Q: The target is a GIY-YIG nuclease family protein from Gammaproteobacteria, possibly just one domain of it.

Target sequence: MTRRKANQYFHVYILVSQSAESVVKVGKANNLSRTRSLARMGYAGRHDWSHIASFPMNSNHEALALESLVIAKLSNQGYKLPRMSWTNLINGKPSYADECFSCSAEHAITVANEMASLIEQHI

Starting design, a 94-residue minibinder: NFDFFDFEDFENAKNRKRALKYLKKIEKIFEKNGIEFNPEQFASIPPKRFFKFAVGIGEAIDKGASDKFILKTFFLYEKENGLLSEKDYEKLLQ

Backbone model:
């Protein structure tokens, strides 16, 4: 039983920006347009966010758990970048980016797969 | 008692109240299962990040997720933050 309602797709995403230094972002969303929005906003001062991977979950709370676990593991491994101030170019408001990592996209994907598998085993 | 958290990182009073509500629900799950709830160990983690996780767990409780799912996910979060050894994590899963 895997059918989902339209527009209620819960997923964790991994994005990469390859400006001066490669940066990985981990996040959660309920639609696939998030990457374009973040690039338009200038998230973390970057405009070249590319979608690398998506991890669909069956519920919002499972997606939140997955996001939190991936962030926790990558942070504990020493990959978390400092909190960054940036200006949202769409609304002109200051904001923060605190979900960015210096690891490779491949490593982030490996961690996300591992955490998703563990969440599935808990059910 | 959650006074050790810096709630000034929250966007508004509504978000603080929601976070406190879910922490109390999680505490009750721990108490019901005879397990000590030590949220003060998360003081070294940015409060907004921990409370985001706690909200997710709280939503799972509201949706009827089993105590087993709630506890195991919380223990995994402790382990992945370096707050619980792999050995102790495996013991708690038994």
């Amino acid at each position: 039983m895997t059918r989902r309602k339209a527009n209620q797709y819960f997923h964790v995403y991994i994005l990469v920006s390859q400006s001066a230094e490669s940066v990985v972002k981990v996040g959660k969303a309920n639609n696939l347009s998030r990457t374009r929005s973040l690039a338009r906003m200038g998230y973390a001062g970057r405009h070249d966010w590319s979608h690398i991977a998506s991890f669909p979950m069956n519920s919002n709370h499972e997606a939140l758990a997955l996001e939190s676990l991936v962030i926790a593991k990558l942070s504990n491994q020493g990959y978390k970048l400092p909190r960054m101030s940036w200006t949202n170019l769409i609304n002109g408001k200051p904001s923060y980016a605190d979900e960015c990592f210096s690891c490779s996209a491949e490593h982030a994907i490996t961690v996300a797969n591992e955490m998703a598998s563990l969440i599935e085993q808990h059910i | 008692n959650f006074d050790f958290f810096d709630f000034e990182d929250f966007e508004n009073a509504k978000n603080r109240k929601r976070a406190l509500k879910y922490l109390k629900k999680i505490e009750k799950i721990f108490e019901k299962n005879g397990i000590e709830f030590n949220p003060e160990q998360f003081a070294s983690i940015p409060p907004k990040r921990f409370f985001k996780f706690a909200v997710g767990i709280g939503e799972a409780i509201d949706k009827g997720a089993s105590d087993k799912f709630i506890l195991k996910t919380f223990f995994l979060y402790e382990k992945e933050n370096g707050l619980l050894s792999e050995k102790d994590y495996e013991k708690l899963l038994q």

How does the binder sit?

A: Every structure and binding effect here is a computational prediction, with no experimental measurement behind it. The binder lays its second and third helices against a mostly helical face of the target. On helix 2, R49 and K52 reach the target's acidic D98, E67 and E99, while F53 rests on its S68. On helix 3, F69, L76 and Y77 cover a patch including the target's L69, A72, L118 and H122, and E80 forms a salt bridge with its K73.

Q: What is the effect of L76H with E80W on binding?

A: Very unfavourable: predicted binding suffers badly, and no reliable pose emerges. Binder L76 normally lies against the target's L69 and L118, and E80 pairs with its K73. A polar histidine on leucines and a bulky tryptophan in place of the acid could each be responsible.

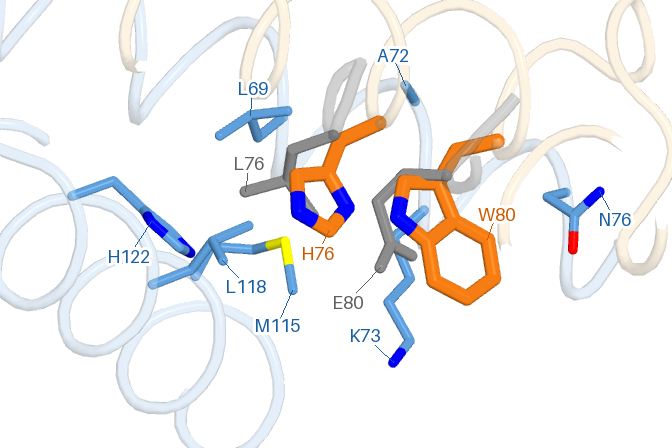
E80W and L76H near target L69, K73, M115 and L118, with old side chains gray, new ones orange and target residues blue. Throughout, dashed lines are the polar contacts of just the one model drawn; only those that persist from model to model count as bonds in the text.

Q: Is the E80Q mutant a weaker or stronger partner?

A: Much weaker, the prediction suggests, with no dependable placement. Glutamine is about the size of glutamate but neutral, so the likely loss is the salt bridge to target K73.

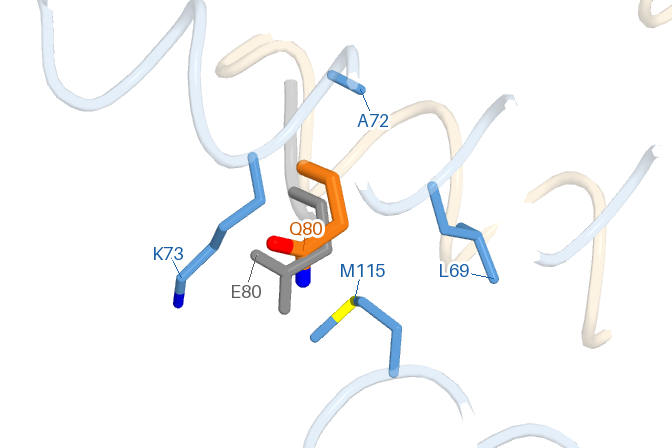
E80Q beside target K73 and M115.

Q: Does R49I with E80H hold the target more tightly?

A: Seemingly not; its predicted grip loosens drastically and its position is uncertain. Isoleucine cannot reproduce binder R49's salt bridge and backbone hydrogen bond to target D98, and histidine offers target K73 no negative charge. The two effects cannot be separated.

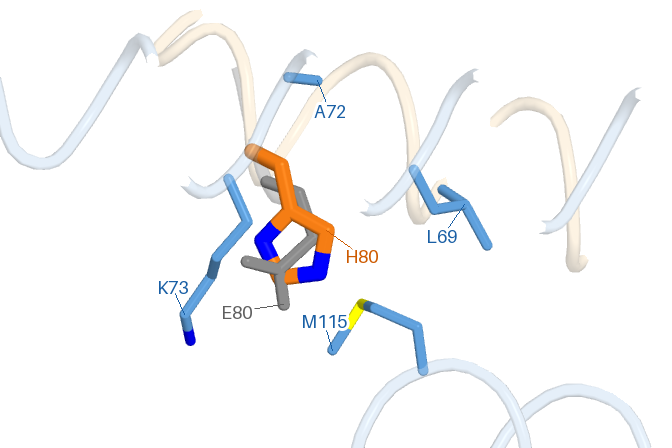
E80H near target A72, K73 and M115.

Q: How do T73P and Y77S affect binding?

A: Modelled binding suffers heavily, leaving no trustworthy pose. Binder T73 only grazes the target's A65 and H122, but proline may distort helix 3. Serine also removes the ring with which Y77 covers the target's S68, L69 and A72.

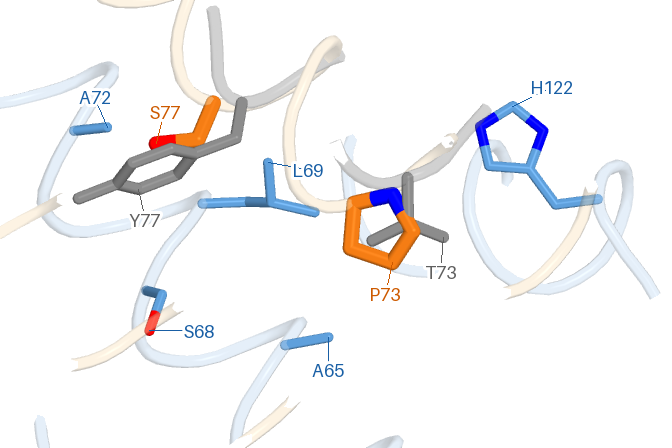
T73P and Y77S laid onto the earlier pose, near target S68, L69, A72 and H122.

Q: Is E80D with Y89F weaker or stronger?

A: Far weaker, it appears, as the prediction settles on no clear arrangement. Aspartate keeps the charge but may be too short to reach target K73. Binder Y89, on helix 4, merely brushes target H122, though losing its hydroxyl could also matter.

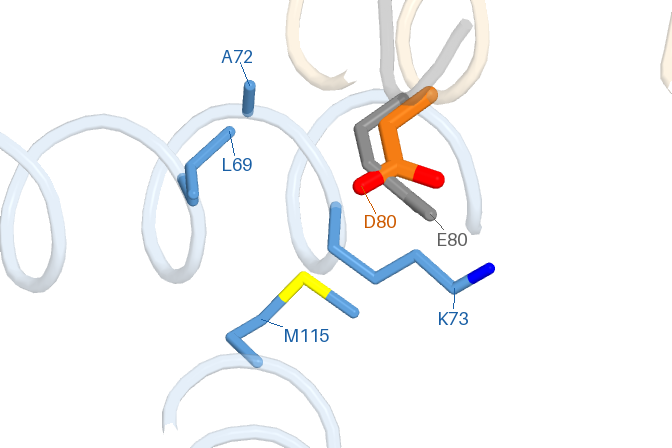
E80D beside target K73 and M115.

Q: Do F53K and F69L tighten the hold?

A: Seemingly not; the computed grip is far looser, without a credible pose. Binder F53 rests on target S68, and F69 on the target's H61, H122 and I123. A charged lysine and a smaller leucine probably cover these surfaces less well, though either alone might explain the result.

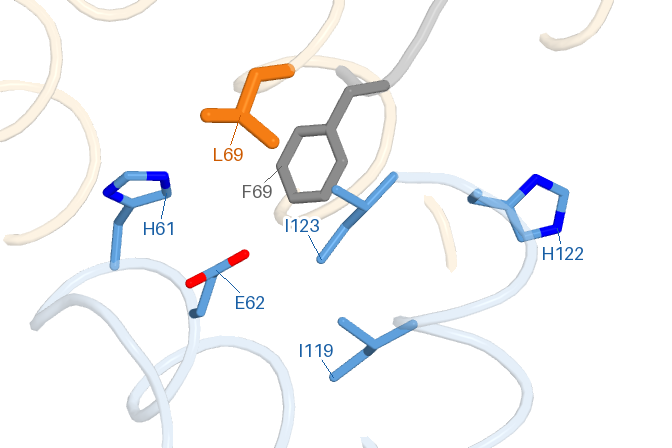
F69L among target H61, H122 and I123.

Q: What effect do K52R and E59Q have?

A: A very favourable one: predicted binding improves greatly, and this becomes the working design. The pose shifts. Where binder K52 bridges to the target's E67 and E99, R52 keeps the E67 bridge and packs against that residue and L64. Q59 retains the hydrogen bond to target N60. Arginine's broader contact may help, as may shedding a negative charge near an acidic surface, but neither substitution is tested alone.

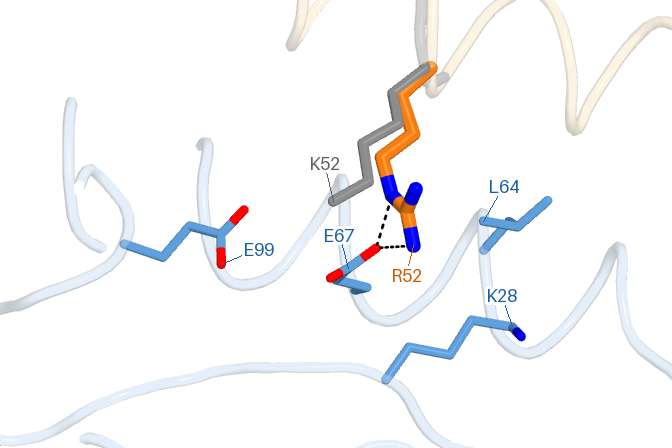
K52R near target L64, E67 and E99.

Q: Is a mutant adding A60I and N81F weaker or stronger?

A: Much weaker, by prediction. Binder residue 60 moves from target H61 to the target's L64 and A65, and residue 81 from its A72 to N76. New contacts appear elsewhere, but in the shifted pose binder R52 loses target L64 and its bridge to E67. The larger side chains may be pushing the binder out of register.

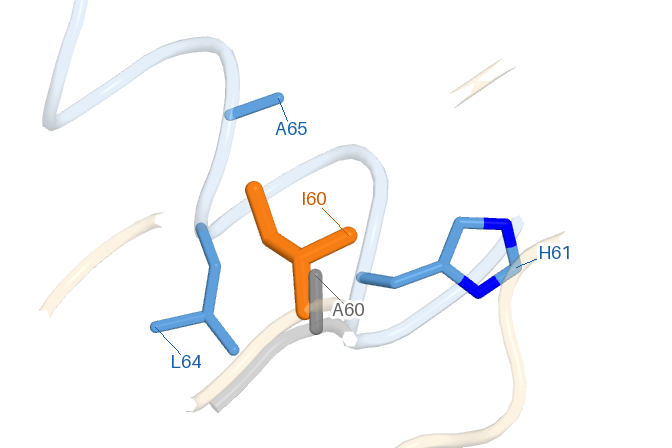
A60I near target H61, L64 and A65, with the old binder laid onto the new pose.

Q: Does A65R give a tighter hold?

A: Seemingly yes; the modelled grip tightens, and R65 joins the working design. The binder's alanine, in the loop between helices 2 and 3, has no steady contact. Arginine reaches across to form a salt bridge with target E62, hydrogen bond to H61, and lie against H61 and I123. Its length and charge plausibly explain the gain.

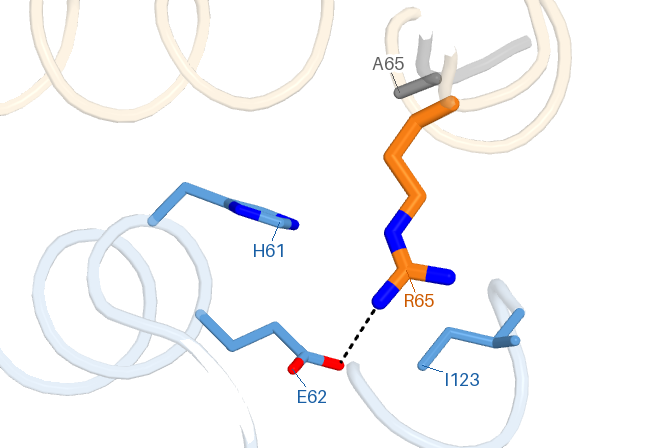
A65R with target H61, E62 and I123.

Q: How would you characterise F5Y with N81F?

A: Very unfavourable: computed binding falls steeply. Binder loop residue 5 makes no lasting contact either way, and F81 sits on target A72 as the asparagine does. Binder R49 even adds packing on target E99, so the contacts do not explain the drop. N81F appears in both this mutant and the A60I one, making it suspect without isolating it.

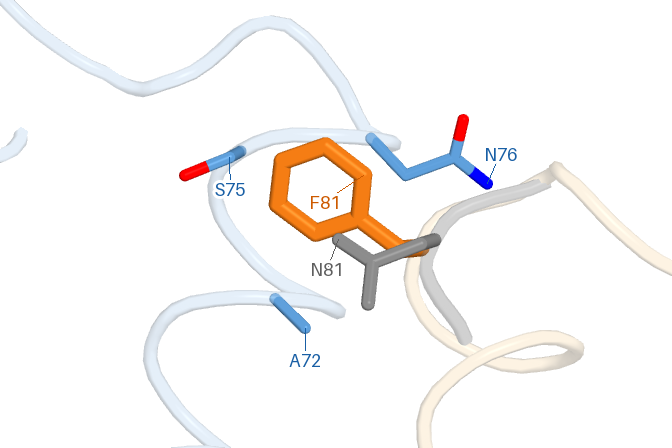
N81F near target A72, S75 and N76.

Q: Is K63N a weaker or stronger partner?

A: Apparently neither, in the prediction, so K63 stays. On binder helix 2, both side chains lie against target H61, and asparagine adds a hydrogen bond to it. Binder Q59 also gains contact there, but F69 loses target I123 and R52 nears the like-charged target K28. These changes may cancel.

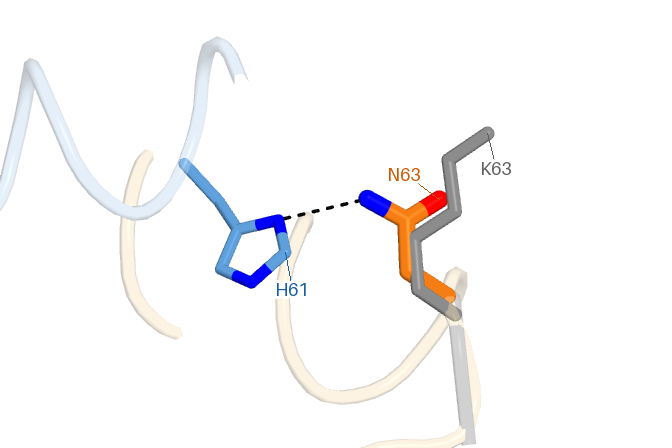
K63N beside target H61.

Q: Does R52Y with L76F hold on more tightly?

A: Seemingly not; the predicted grip slackens greatly and no convincing pose remains. Tyrosine cannot keep binder R52's salt bridge to target E67. Phenylalanine is hydrophobic, but may crowd the spot where leucine fits against the target's L69, L118 and H122.

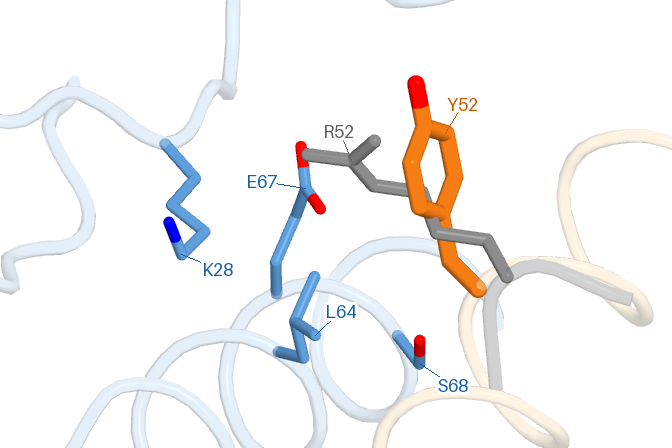
R52Y laid onto the earlier pose, near target L64, E67 and S68.

Q: What do F4S and E80H do to binding?

A: Predicted binding suffers severely. Binder residue 4 stays out of steady contact. H80 still packs on the target's K73 and M115, but the salt bridge is gone, as are binder F69's contact with target I123 and T73's hydrogen bond to target H122. As with E80Q, packing seems no substitute for charge, although F4S may contribute.

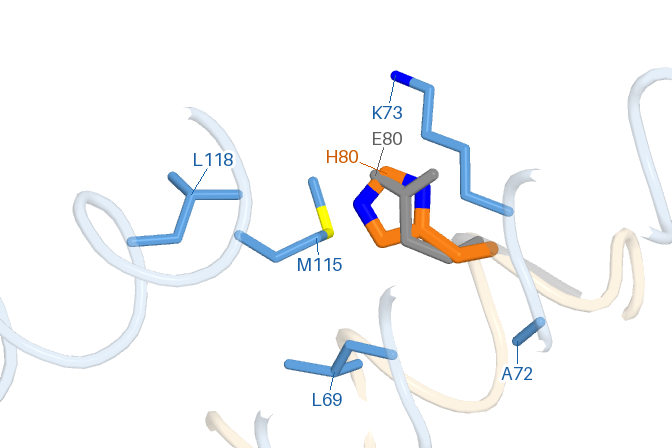
E80H near target K73, M115 and L118.

Q: Is F4W with F7Y weaker or stronger?

A: Apparently neither; modelled binding is about the same, and neither substitution is kept. Both binder loop positions remain aromatic, with no steady target contact before or after.

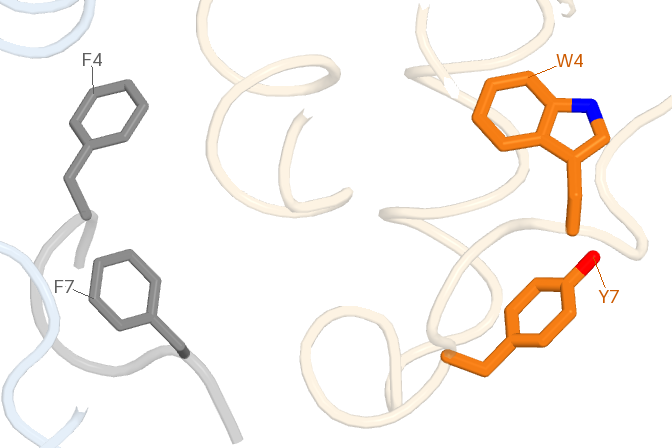
F4W and F7Y, with the old binder laid onto the new pose and no target residue close enough to draw.

Q: Do R49D and G56A strengthen the grip?

A: Seemingly yes; the predicted hold is firmer, and both enter the working design. Binder residue 49 trades contacts with the target's I71 and E99 for a salt bridge to its K80, though the aspartate lies near the like-charged E99. As the pose shifts, the binder's K48 and R52 bridge to that glutamate instead. A56 rests on the target's L64 and A65, where glycine only skims H61 and L64, and may also steady helix 2. Binder R52 loses target L64, and F69 loses target I123. Charge matching, the added methyl or both could account for the gain.

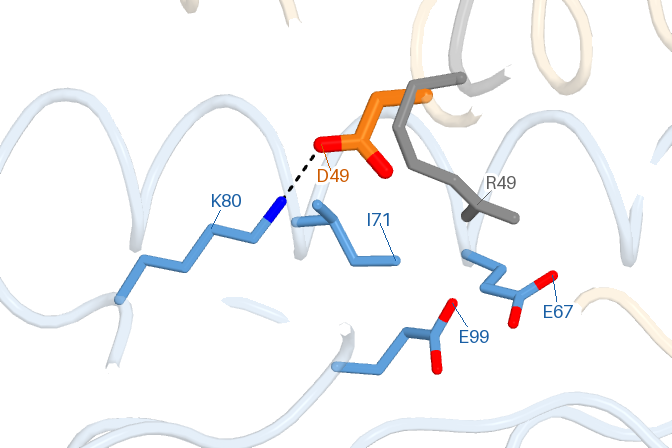
R49D near target I71, K80 and E99.

Q: What is the effect of F69Y?

A: Neutral: computed binding is essentially unaltered, so F69 stays. Phenylalanine lies on the target's I119 and H122. In a shifted pose, tyrosine keeps H122 and swaps I119 for H61 and I123, while binder R65 regains target I123. Either ring appears to serve.

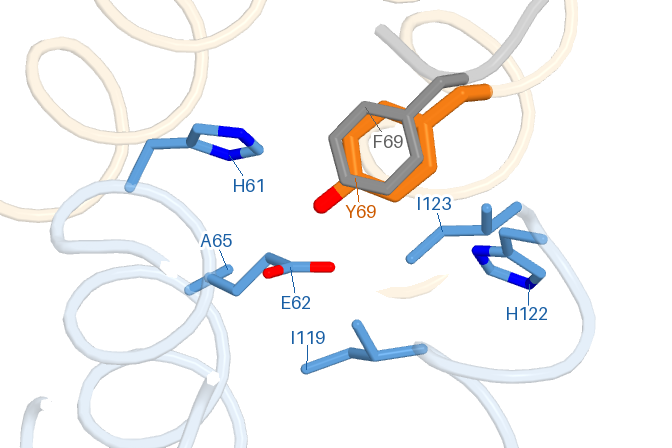
F69Y among target H61, I119, H122 and I123.

Q: Is E80R a weaker or stronger partner?

A: Far weaker, the model suggests. Arginine still lies on the target's K73 and M115 and adds A72, but a like-charge approach to K73 replaces the salt bridge. The backbone hydrogen bond to target N76 goes too, as does binder K48's packing on target D98. Repulsion is the likely cause.

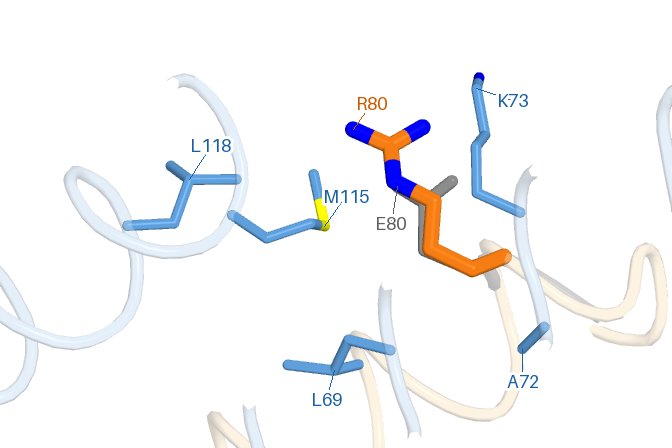
E80R near target A72, K73 and M115.

Q: Which design comes out best overall?

A: The one carrying R49D, K52R, G56A, E59Q and A65R. It is predicted to bind far better than the start, with a confidently modelled interface.

Final sequence: NFDFFDFEDFENAKNRKRALKYLKKIEKIFEKNGIEFNPEQFASIPPKDFFRFAVAIGQAIDKGRSDKFILKTFFLYEKENGLLSEKDYEKLLQ

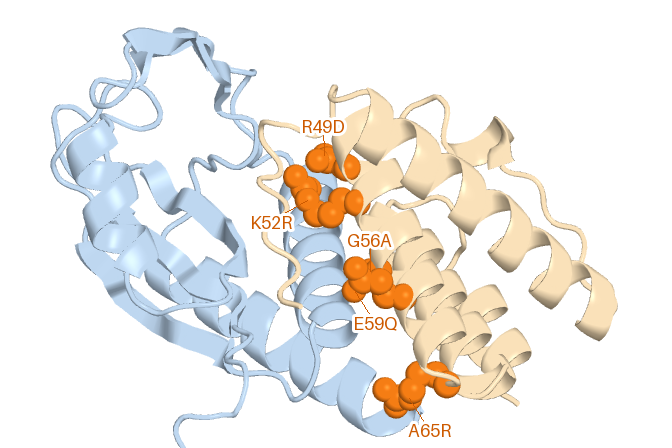
The whole final complex, target pale blue and binder pale orange, with side chains that differ from the start as orange spheres.

Q: What does this target want from a binder?

A: The predictions favour a hydrophobic core flanked by matched charges. On binder helix 3, they favour glutamate at 80, facing target K73, with L76 and Y77 covering the surface around target L69, and phenylalanine or tyrosine at 69, against target H122. Arginine at binder loop position 65 reaches the target's H61 and E62.

On helix 2, the best design offers K48 and R52 to the target's acidic D98, E67 and E99, D49 to its K80, and Q59 to its N60. It keeps F53 on target S68 and small alanines at 56 and 60. Much of this rests on paired substitutions, so individual contributions are uncertain.

The clearest thing to avoid is neutralising or reversing the charge at binder position 80. Paired mutants also argue, less firmly, against shortening that acid, putting proline in helix 3, changing L76, stripping the rings from 53, 69 or 77, placing tyrosine at 52, or adding bulk at 60 and 81.